# Side chain by side chain: a minibinder for a Legionella protein

The target is single-stranded DNA-binding protein from Legionella.

Target sequence: MTASLNRVQLIGNLGADPKSIAGKDGQSFVTATLATNESFKQNDEWQTRVEWHQLVLFGKLTKVAEYLKKGSQVYLEGKLRSNQWTDNEGKPRQALSIVVSHIQLLSPPKSADESSNKTAEEHMAQMREMLQPDSEEIPF

Starting binder sequence: DYEGSRALMERFFDMVTELMGLMRRLRPSRAEIRRMLRRAMRKYGFEPSSEEIWLDFVDFQRAFAAAQ

Predicted complex (target, then binder):
Amino acid sequence: MTASLNRVQLIGNLGADPKSIAGKDGQSFVTATLATNESFKQNDEWQTRVEWHQLVLFGKLTKVAEYLKKGSQVYLEGKLRSNQWTDNEGKPRQALSIVVSHIQLLSPPKSADESSNKTAEEHMAQMREMLQPDSEEIPF
Amino acid sequence: DYEGSRALMERFFDMVTELMGLMRRLRPSRAEIRRMLRRAMRKYGFEPSSEEIWLDFVDFQRAFAAAQ
Repeated sequence: MTASLNRVQLIGNLGADPKSIAGKDGQSFVTATLATNESFKQNDEWQTRVEWHQLVLFGKLTKVAEYLKKGSQVYLEGKLRSNQWTDNEGKPRQALSIVVSHIQLLSPPKSADESSNKTAEEHMAQMREMLQPDSEEIPF
Repeated sequence: DYEGSRALMERFFDMVTELMGLMRRLRPSRAEIRRMLRRAMRKYGFEPSSEEIWLDFVDFQRAFAAAQ
């Protein structure tokens, strides 16, 4: 019997209020984005890298999401889920989501913007601009 | 309940996989993407009110993949 492990643990801040997606059967699930920061030293200077994560929450966790908003600091556990494809140039492409299994509010949003200057909306706008200015086509 | 919400989430991922495959094959315009999305939402049983959330999610997935 072969075992495998697919676990993700993160602490970070939500980039926007969580959003609910509804099905016609009366069920729903929640999507959200999370920012994590990593500091590292390069050339005797501290640098910060921000990673953005797509979250999905279902079941009872959709109720927990009602207490979350832009800037909330959370601890979460979950598993990676990927959508994979090959673009027209034969390059492998993938996009990752985290299917959350446990989430806990650690801190409410701060009024001061000490941790980050971007929201999920600002991040997506910047990425769309990066994809469009030099090309009529977007890679998949 | 848990089982129903999970089933909806699984339909969500199935729909994302189908859309990404179609967009790669057809190279649709943004207007064509909207039409493909509406059809897929009907097929997979999602409320039309979620269209804009879906468009943002699709854009996020495409941008994330391009950053590789």

Nothing here has been measured: every structure and every outcome is a computed prediction.

## Round 1: What do F12P, R27K and F60V do to the starting design?

Prediction: The variant ranks far worse, so the starting design remains the current lead.

Before the mutations, binder F12 in helix 1 sits against target I21 and F29, loop residue R27 meets target N88, and F60 in helix 3 rests on target Q54 and M124. Afterward, the binder cannot be placed reliably. Proline may disrupt the helix, and valine has less reach than phenylalanine, but their effects cannot be separated here.

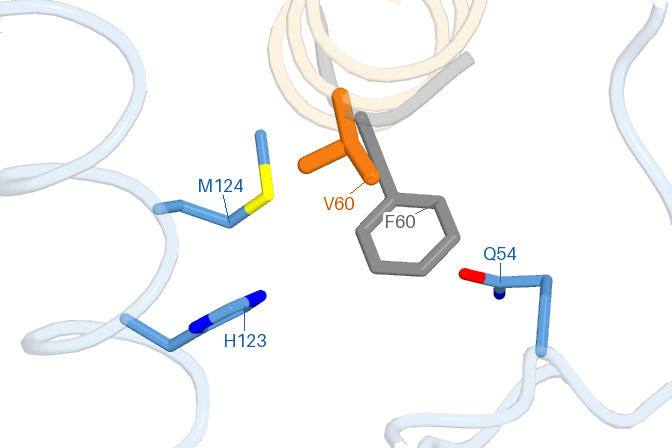
F60V, overlaid on the earlier pose, with the old side chain in gray, the new one in orange and target Q54, H123 and M124 in blue. Here and below, any dashes link polar atoms that lie close in one sampled model; the description keeps to bonds found in a majority of the models.

## Round 2: How does the binder respond to R24K and F46A?

Prediction: Predicted affinity falls sharply, and both mutations are dropped.

In the current lead, helix 1 residue R24 hydrogen-bonds to the backbone of target T86 and D87, while loop residue F46 covers target I21. The variant has no dependable docking position. Lysine keeps the positive charge, so the missing aromatic ring is a plausible, though unproven, cause.

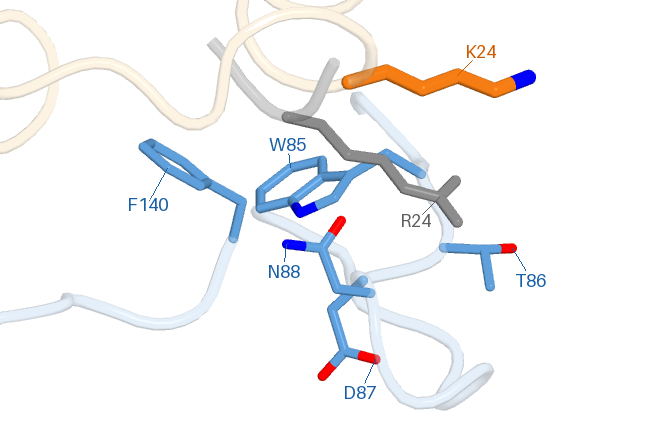
R24K, overlaid on the earlier pose, beside target T86, D87 and N88.

## Round 3: What happens with M9A and E47A?

Prediction: This pair comes out behind and is set aside.

Binder M9 extends from helix 1 into a hydrophobic patch formed by target V56, F58 and V99. Loop residue E47 lies along target A22 and K24, bonding backbone to backbone with A22. With alanines at both positions, the binding arrangement becomes uncertain. Alanine can still form backbone bonds, so lost side-chain packing seems the likelier explanation.

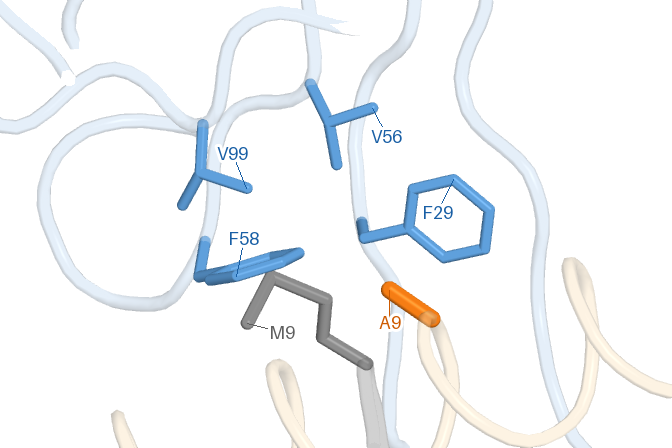
M9A among target F29, V56, F58 and V99.

## Round 4: What is the effect of A63F?

Prediction: The ranking hardly moves, and A63 stays.

This helix 3 alanine touches target M127, and phenylalanine reaches target M130 as well. Aromatic rings generally pair well with methionine, yet the added contact brings no clear benefit.

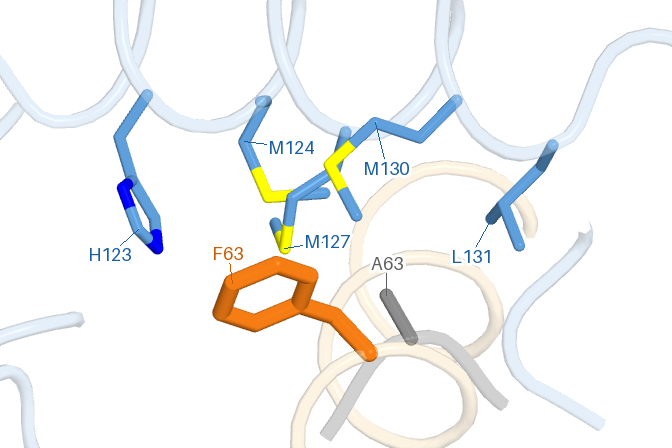
A63F near target M127, M130 and L131.

## Round 5: Where do D1L, G4A and M20I take the design?

Prediction: Predicted affinity decreases, leaving the current lead in place.

Binder D1 and G4, at the N-terminal end, only graze target Q27, while M20 in helix 1 leans on target W85. The mutated binder has no well-defined placement, so its contacts cannot show which change is responsible.

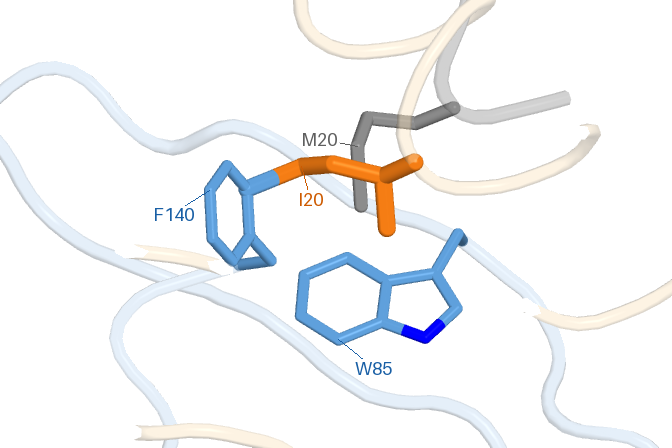
M20I with target W85 and F140.

## Round 6: What does R24A do on its own?

Prediction: Predicted affinity rises sharply, and this variant becomes the current lead.

Alanine gives up the arginine's hydrogen bonds to the backbone of target T86 and D87, but still touches D87 and now meets target F140. Over in helix 3, binder F60 gains contact with target W52 and H53. Removing a long, charged side chain may let the whole binder settle more snugly.

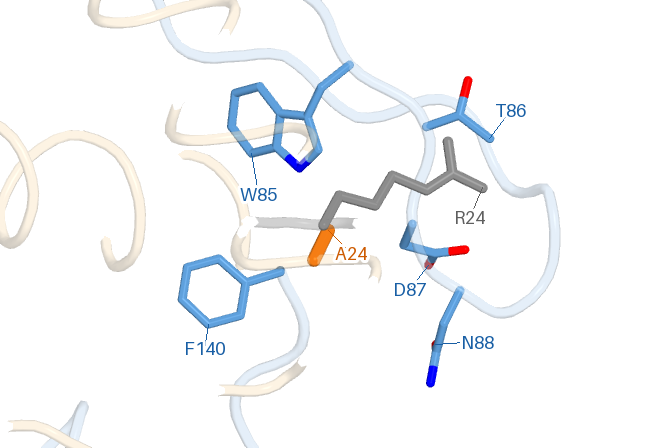
R24A beside target T86, D87 and F140.

## Round 7: How do M23I and F64Q fare?

Prediction: The pair ranks better, and both join R24A in the current lead.

In helix 3, binder F64 lies against target A95 and L96. Glutamine keeps the A95 contact and hydrogen-bonds to the L96 backbone, which a phenyl ring cannot do. In helix 1, M23I loses its contact with target F140. The new bond is an appealing explanation, although neither mutation is tested alone.

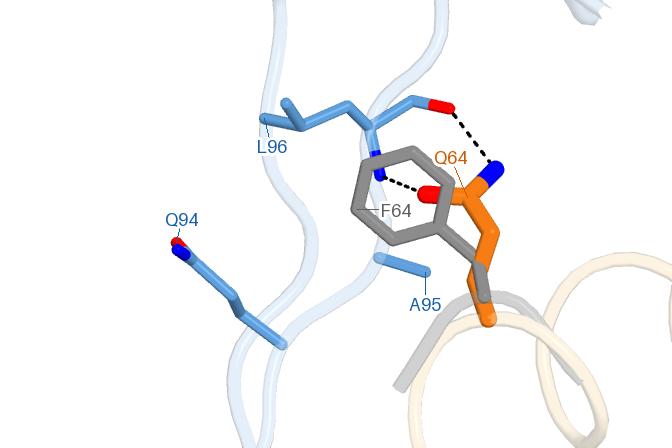
F64Q alongside target Q94, A95 and L96.

## Round 8: What follows from Y2E?

Prediction: Predicted affinity holds roughly steady, so Y2 is retained.

Both side chains touch target F58 from the start of helix 1, and glutamate adds a hydrogen bond to the backbone of target K60. That bond may simply compensate for the lost aromatic surface.

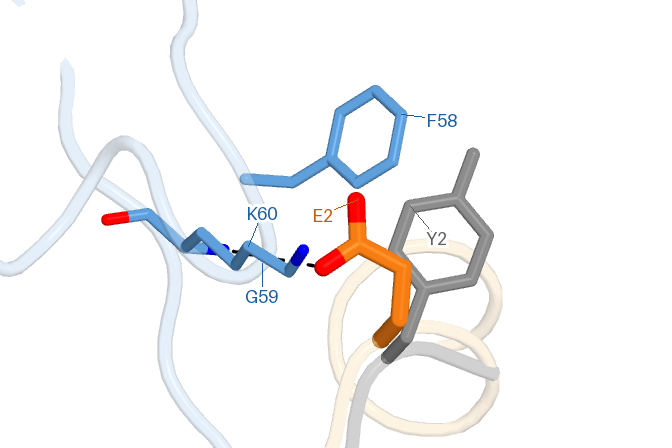
Y2E next to target F58, G59 and K60.

## Round 9: What comes of I53S, W54I and Q61M?

Prediction: Predicted affinity increases, and all three helix 3 mutations enter the current lead.

Binder S53 keeps contact with target K19 but lets go of target I21. The new I54 settles against I21, which the bulky tryptophan only brushed. Binder M61 stays on target A95 while losing the glutamine's hydrogen bond to target N83. A better hydrophobic fit may be at work, but the credit belongs to the set.

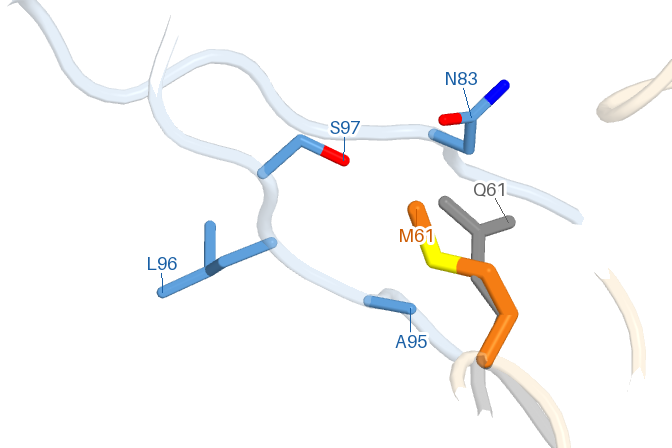
Q61M near target N83, A95 and L96.

## Round 10: How do M20I and I54M compare with the current lead?

Prediction: They come out about level and are not adopted.

Binder position 20 still meets target W85, and position 54 still meets target I21. Both sites seem to accept either hydrophobic side chain, which suggests that M20I alone may not explain round 5.

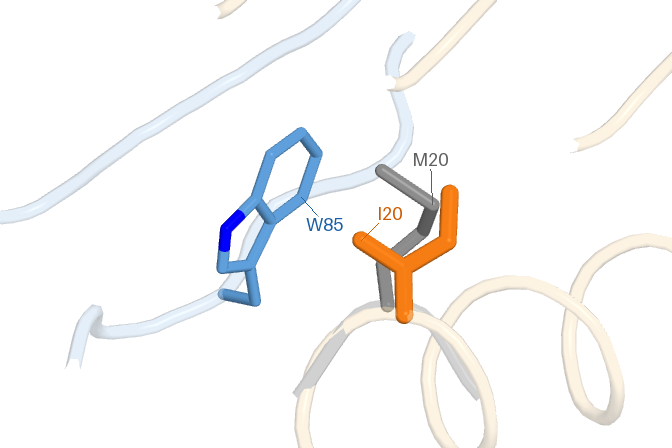
M20I against target W85.

## Round 11: What does G4R bring to helix 1?

Prediction: There is little change in predicted affinity, and G4 stays.

Arginine lies against target Q27, which glycine scarcely reaches. Meanwhile, binder S5 loses its hydrogen bond to Q27, and binder R11 loses its salt bridge to target D25. The gains and losses may cancel.

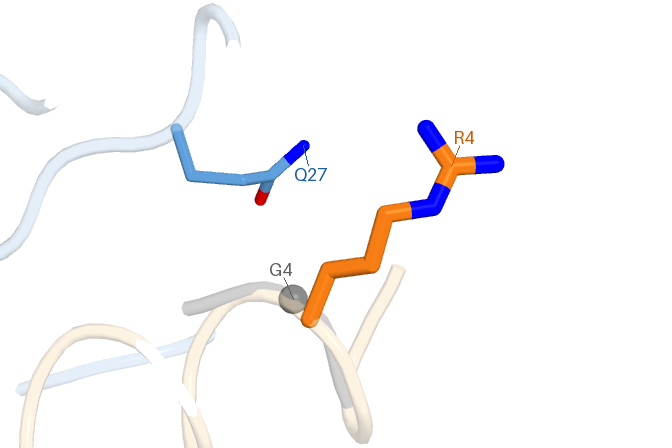
G4R beside target Q27.

## Round 12: What is the result of R27V and D56T?

Prediction: The variant ranks about the same, and neither mutation is kept.

Binder loop position 27 remains at the fringe of target N88. In helix 3, D56T exchanges a salt bridge with target R128 for contacts with target K19 and F140, so that charge pair appears replaceable.

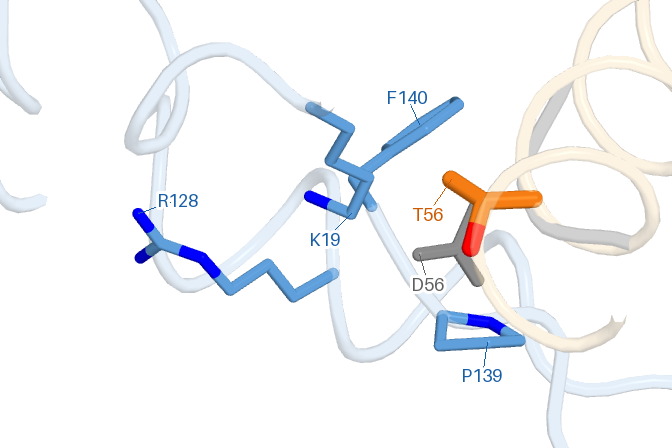
D56T among target K19, R128 and F140.

## Round 13: How does the design take R25M, R27W and E47F?

Prediction: It comes out far behind, and the current lead stands.

Binder R25 and R27 only skim the target around N88, whereas E47 sits closely along target A22 and K24. No convincing complex emerges after mutation. Hydrophobic replacements may suit these polar surroundings poorly. Position 47 also changes in round 3, but neither round isolates it.

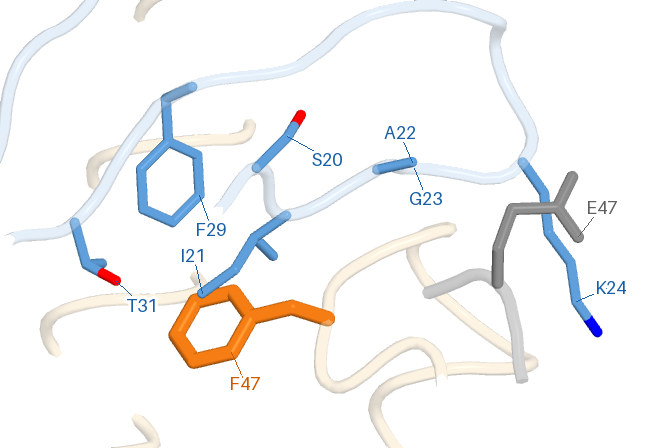
E47F, overlaid on the earlier pose, near target I21, A22 and K24.

## Round 14: What do Y2D, F60M and A63R do together?

Prediction: Predicted affinity is essentially unchanged, and the set is not carried forward.

Binder D2 leaves target F58 for target G59 and a hydrogen bond to the K60 backbone. In helix 3, M60 keeps target T33 and Q54 but loses W52, H53 and M124, while R63 loses target M127. The contacts do not explain why so much lost packing costs so little.

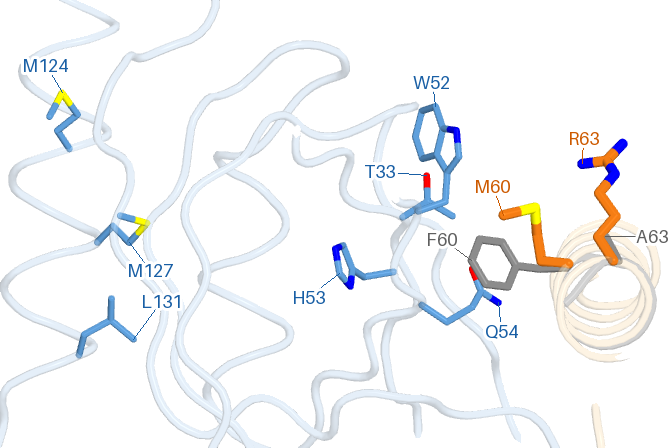
F60M and A63R with target T33, W52, Q54, M124 and M127.

## Round 15: Where do G4Q, M9Y and P28Y rank?

Prediction: They roughly tie with the current lead, which is retained.

Binder Q4 hydrogen-bonds to target Q27. Y9 preserves the methionine's contacts with target F29, V56, F58 and V99 and adds R81, so this patch seems to have room for a ring. Binder loop position 28 makes no lasting contact in either form.

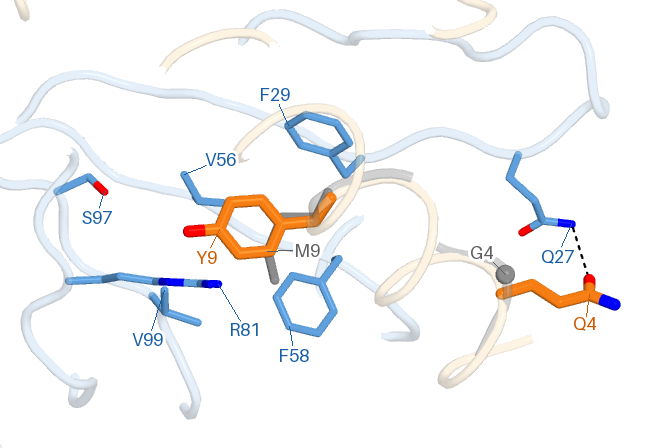
M9Y and G4Q near target Q27, F29, F58 and R81.

## Round 16: What happens with S5T, L8F and I54E?

Prediction: Predicted affinity falls steeply, and all three are discarded.

In helix 1, T5 loses the serine's hydrogen bonds to target Q27, S28 and G59, while F8 keeps the leucine's contacts and adds target F58. In helix 3, E54 no longer holds target I21. The binder shifts, and its Y2 and R6 come off target F58. Crowding at helix 1 and a charge beside hydrophobic I21 could both contribute.

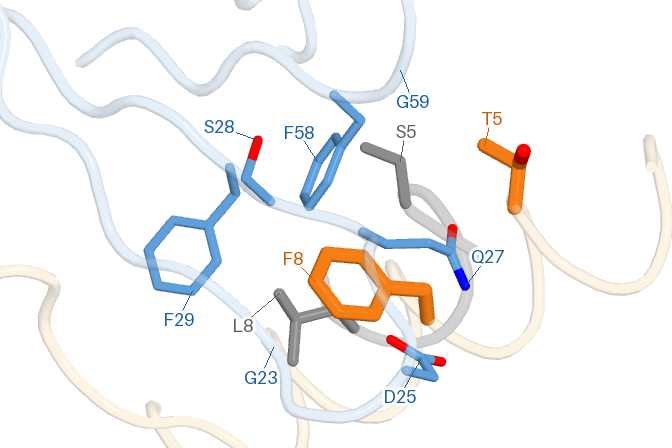
L8F and S5T beside target Q27, S28, F29, F58 and G59.

## Round 17: What is the effect of F60M with M61F?

Prediction: The ranking stays much the same, as does the current lead.

Binder M60 retains target Q54 and M124 from the ring's wider footprint, while F61 touches target N83 as well as A95. Together with round 14, this suggests that methionine is a workable substitute at position 60.

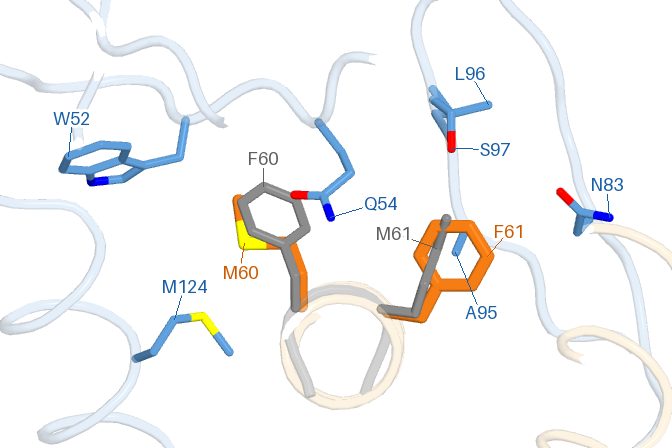
F60M and M61F near target Q54, N83, A95 and M124.

## Round 18: How do D1Y, S5L and F60Y perform?

Prediction: The variant ranks worse and is not kept.

Binder Y1 finds no stable partner, and Y60 hydrogen-bonds to the backbone of target W52, H53 and Q54 while losing T33 and M124. L5 touches target G59 but lacks the serine's hydrogen bonds, and binder Y2 and R6 again leave target F58. The echo of round 16 implicates the loss of S5, without proving it.

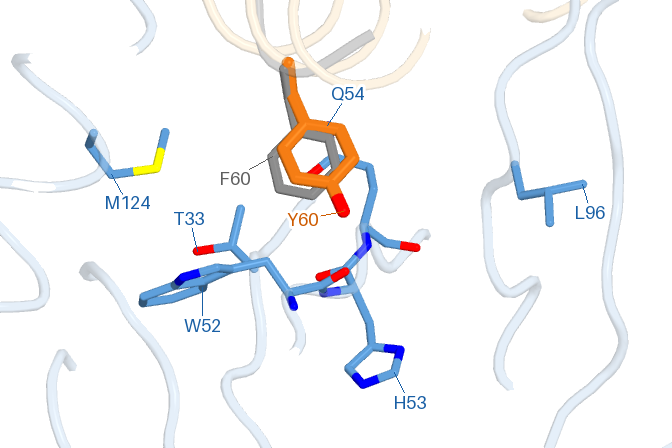
F60Y alongside target W52, H53 and Q54.

## The best design overall

The round 9 design ranks best, far ahead of the start in the prediction. It carries M23I, R24A, I53S, W54I, Q61M and F64Q.

Final binder sequence: DYEGSRALMERFFDMVTELMGLIARLRPSRAEIRRMLRRAMRKYGFEPSSEESILDFVDFMRAQAAAQ

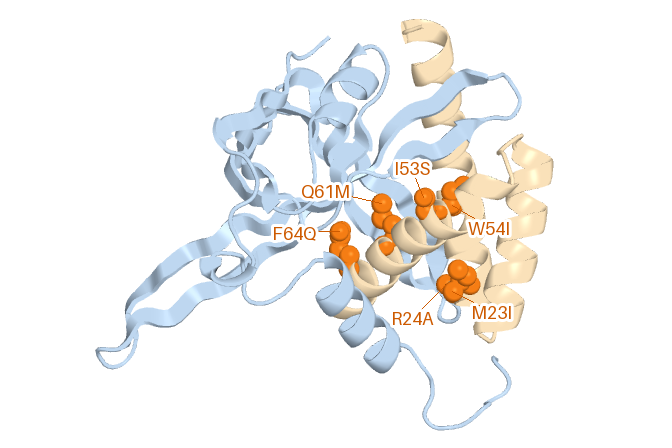
The final complex, with the target in pale blue, the binder in pale orange and side chains that differ from the start as orange spheres.

## What this target wants from a binder

The predictions favor a largely hydrophobic face built from helices 1 and 3. Binder L8, M9, F12 and F13 cover the target surface around F29, V56, F58 and V99, and M20 meets target W85. Binder F46 and I54 join F12 around target I21, while F57 and F60 sit on target Q54. Some substitutions appear tolerated: tyrosine at binder position 9, isoleucine at 20, methionine at 54 or 60, and phenylalanine at 61.

The clearest single preference is for a small alanine over arginine at binder position 24. The favored design also bonds to the target's backbone through serine at 5, glutamine at 64 and the main chain of the loop at 45 and 47. Extra contacts at positions 2, 4 and 63 bring no clear predicted gain.

The cautions come from combined mutations and are therefore less certain. The predictions disfavor variants with proline inside helix 1, alanine at 9 or 46, a negative charge at 54, or replacements for S5 or E47.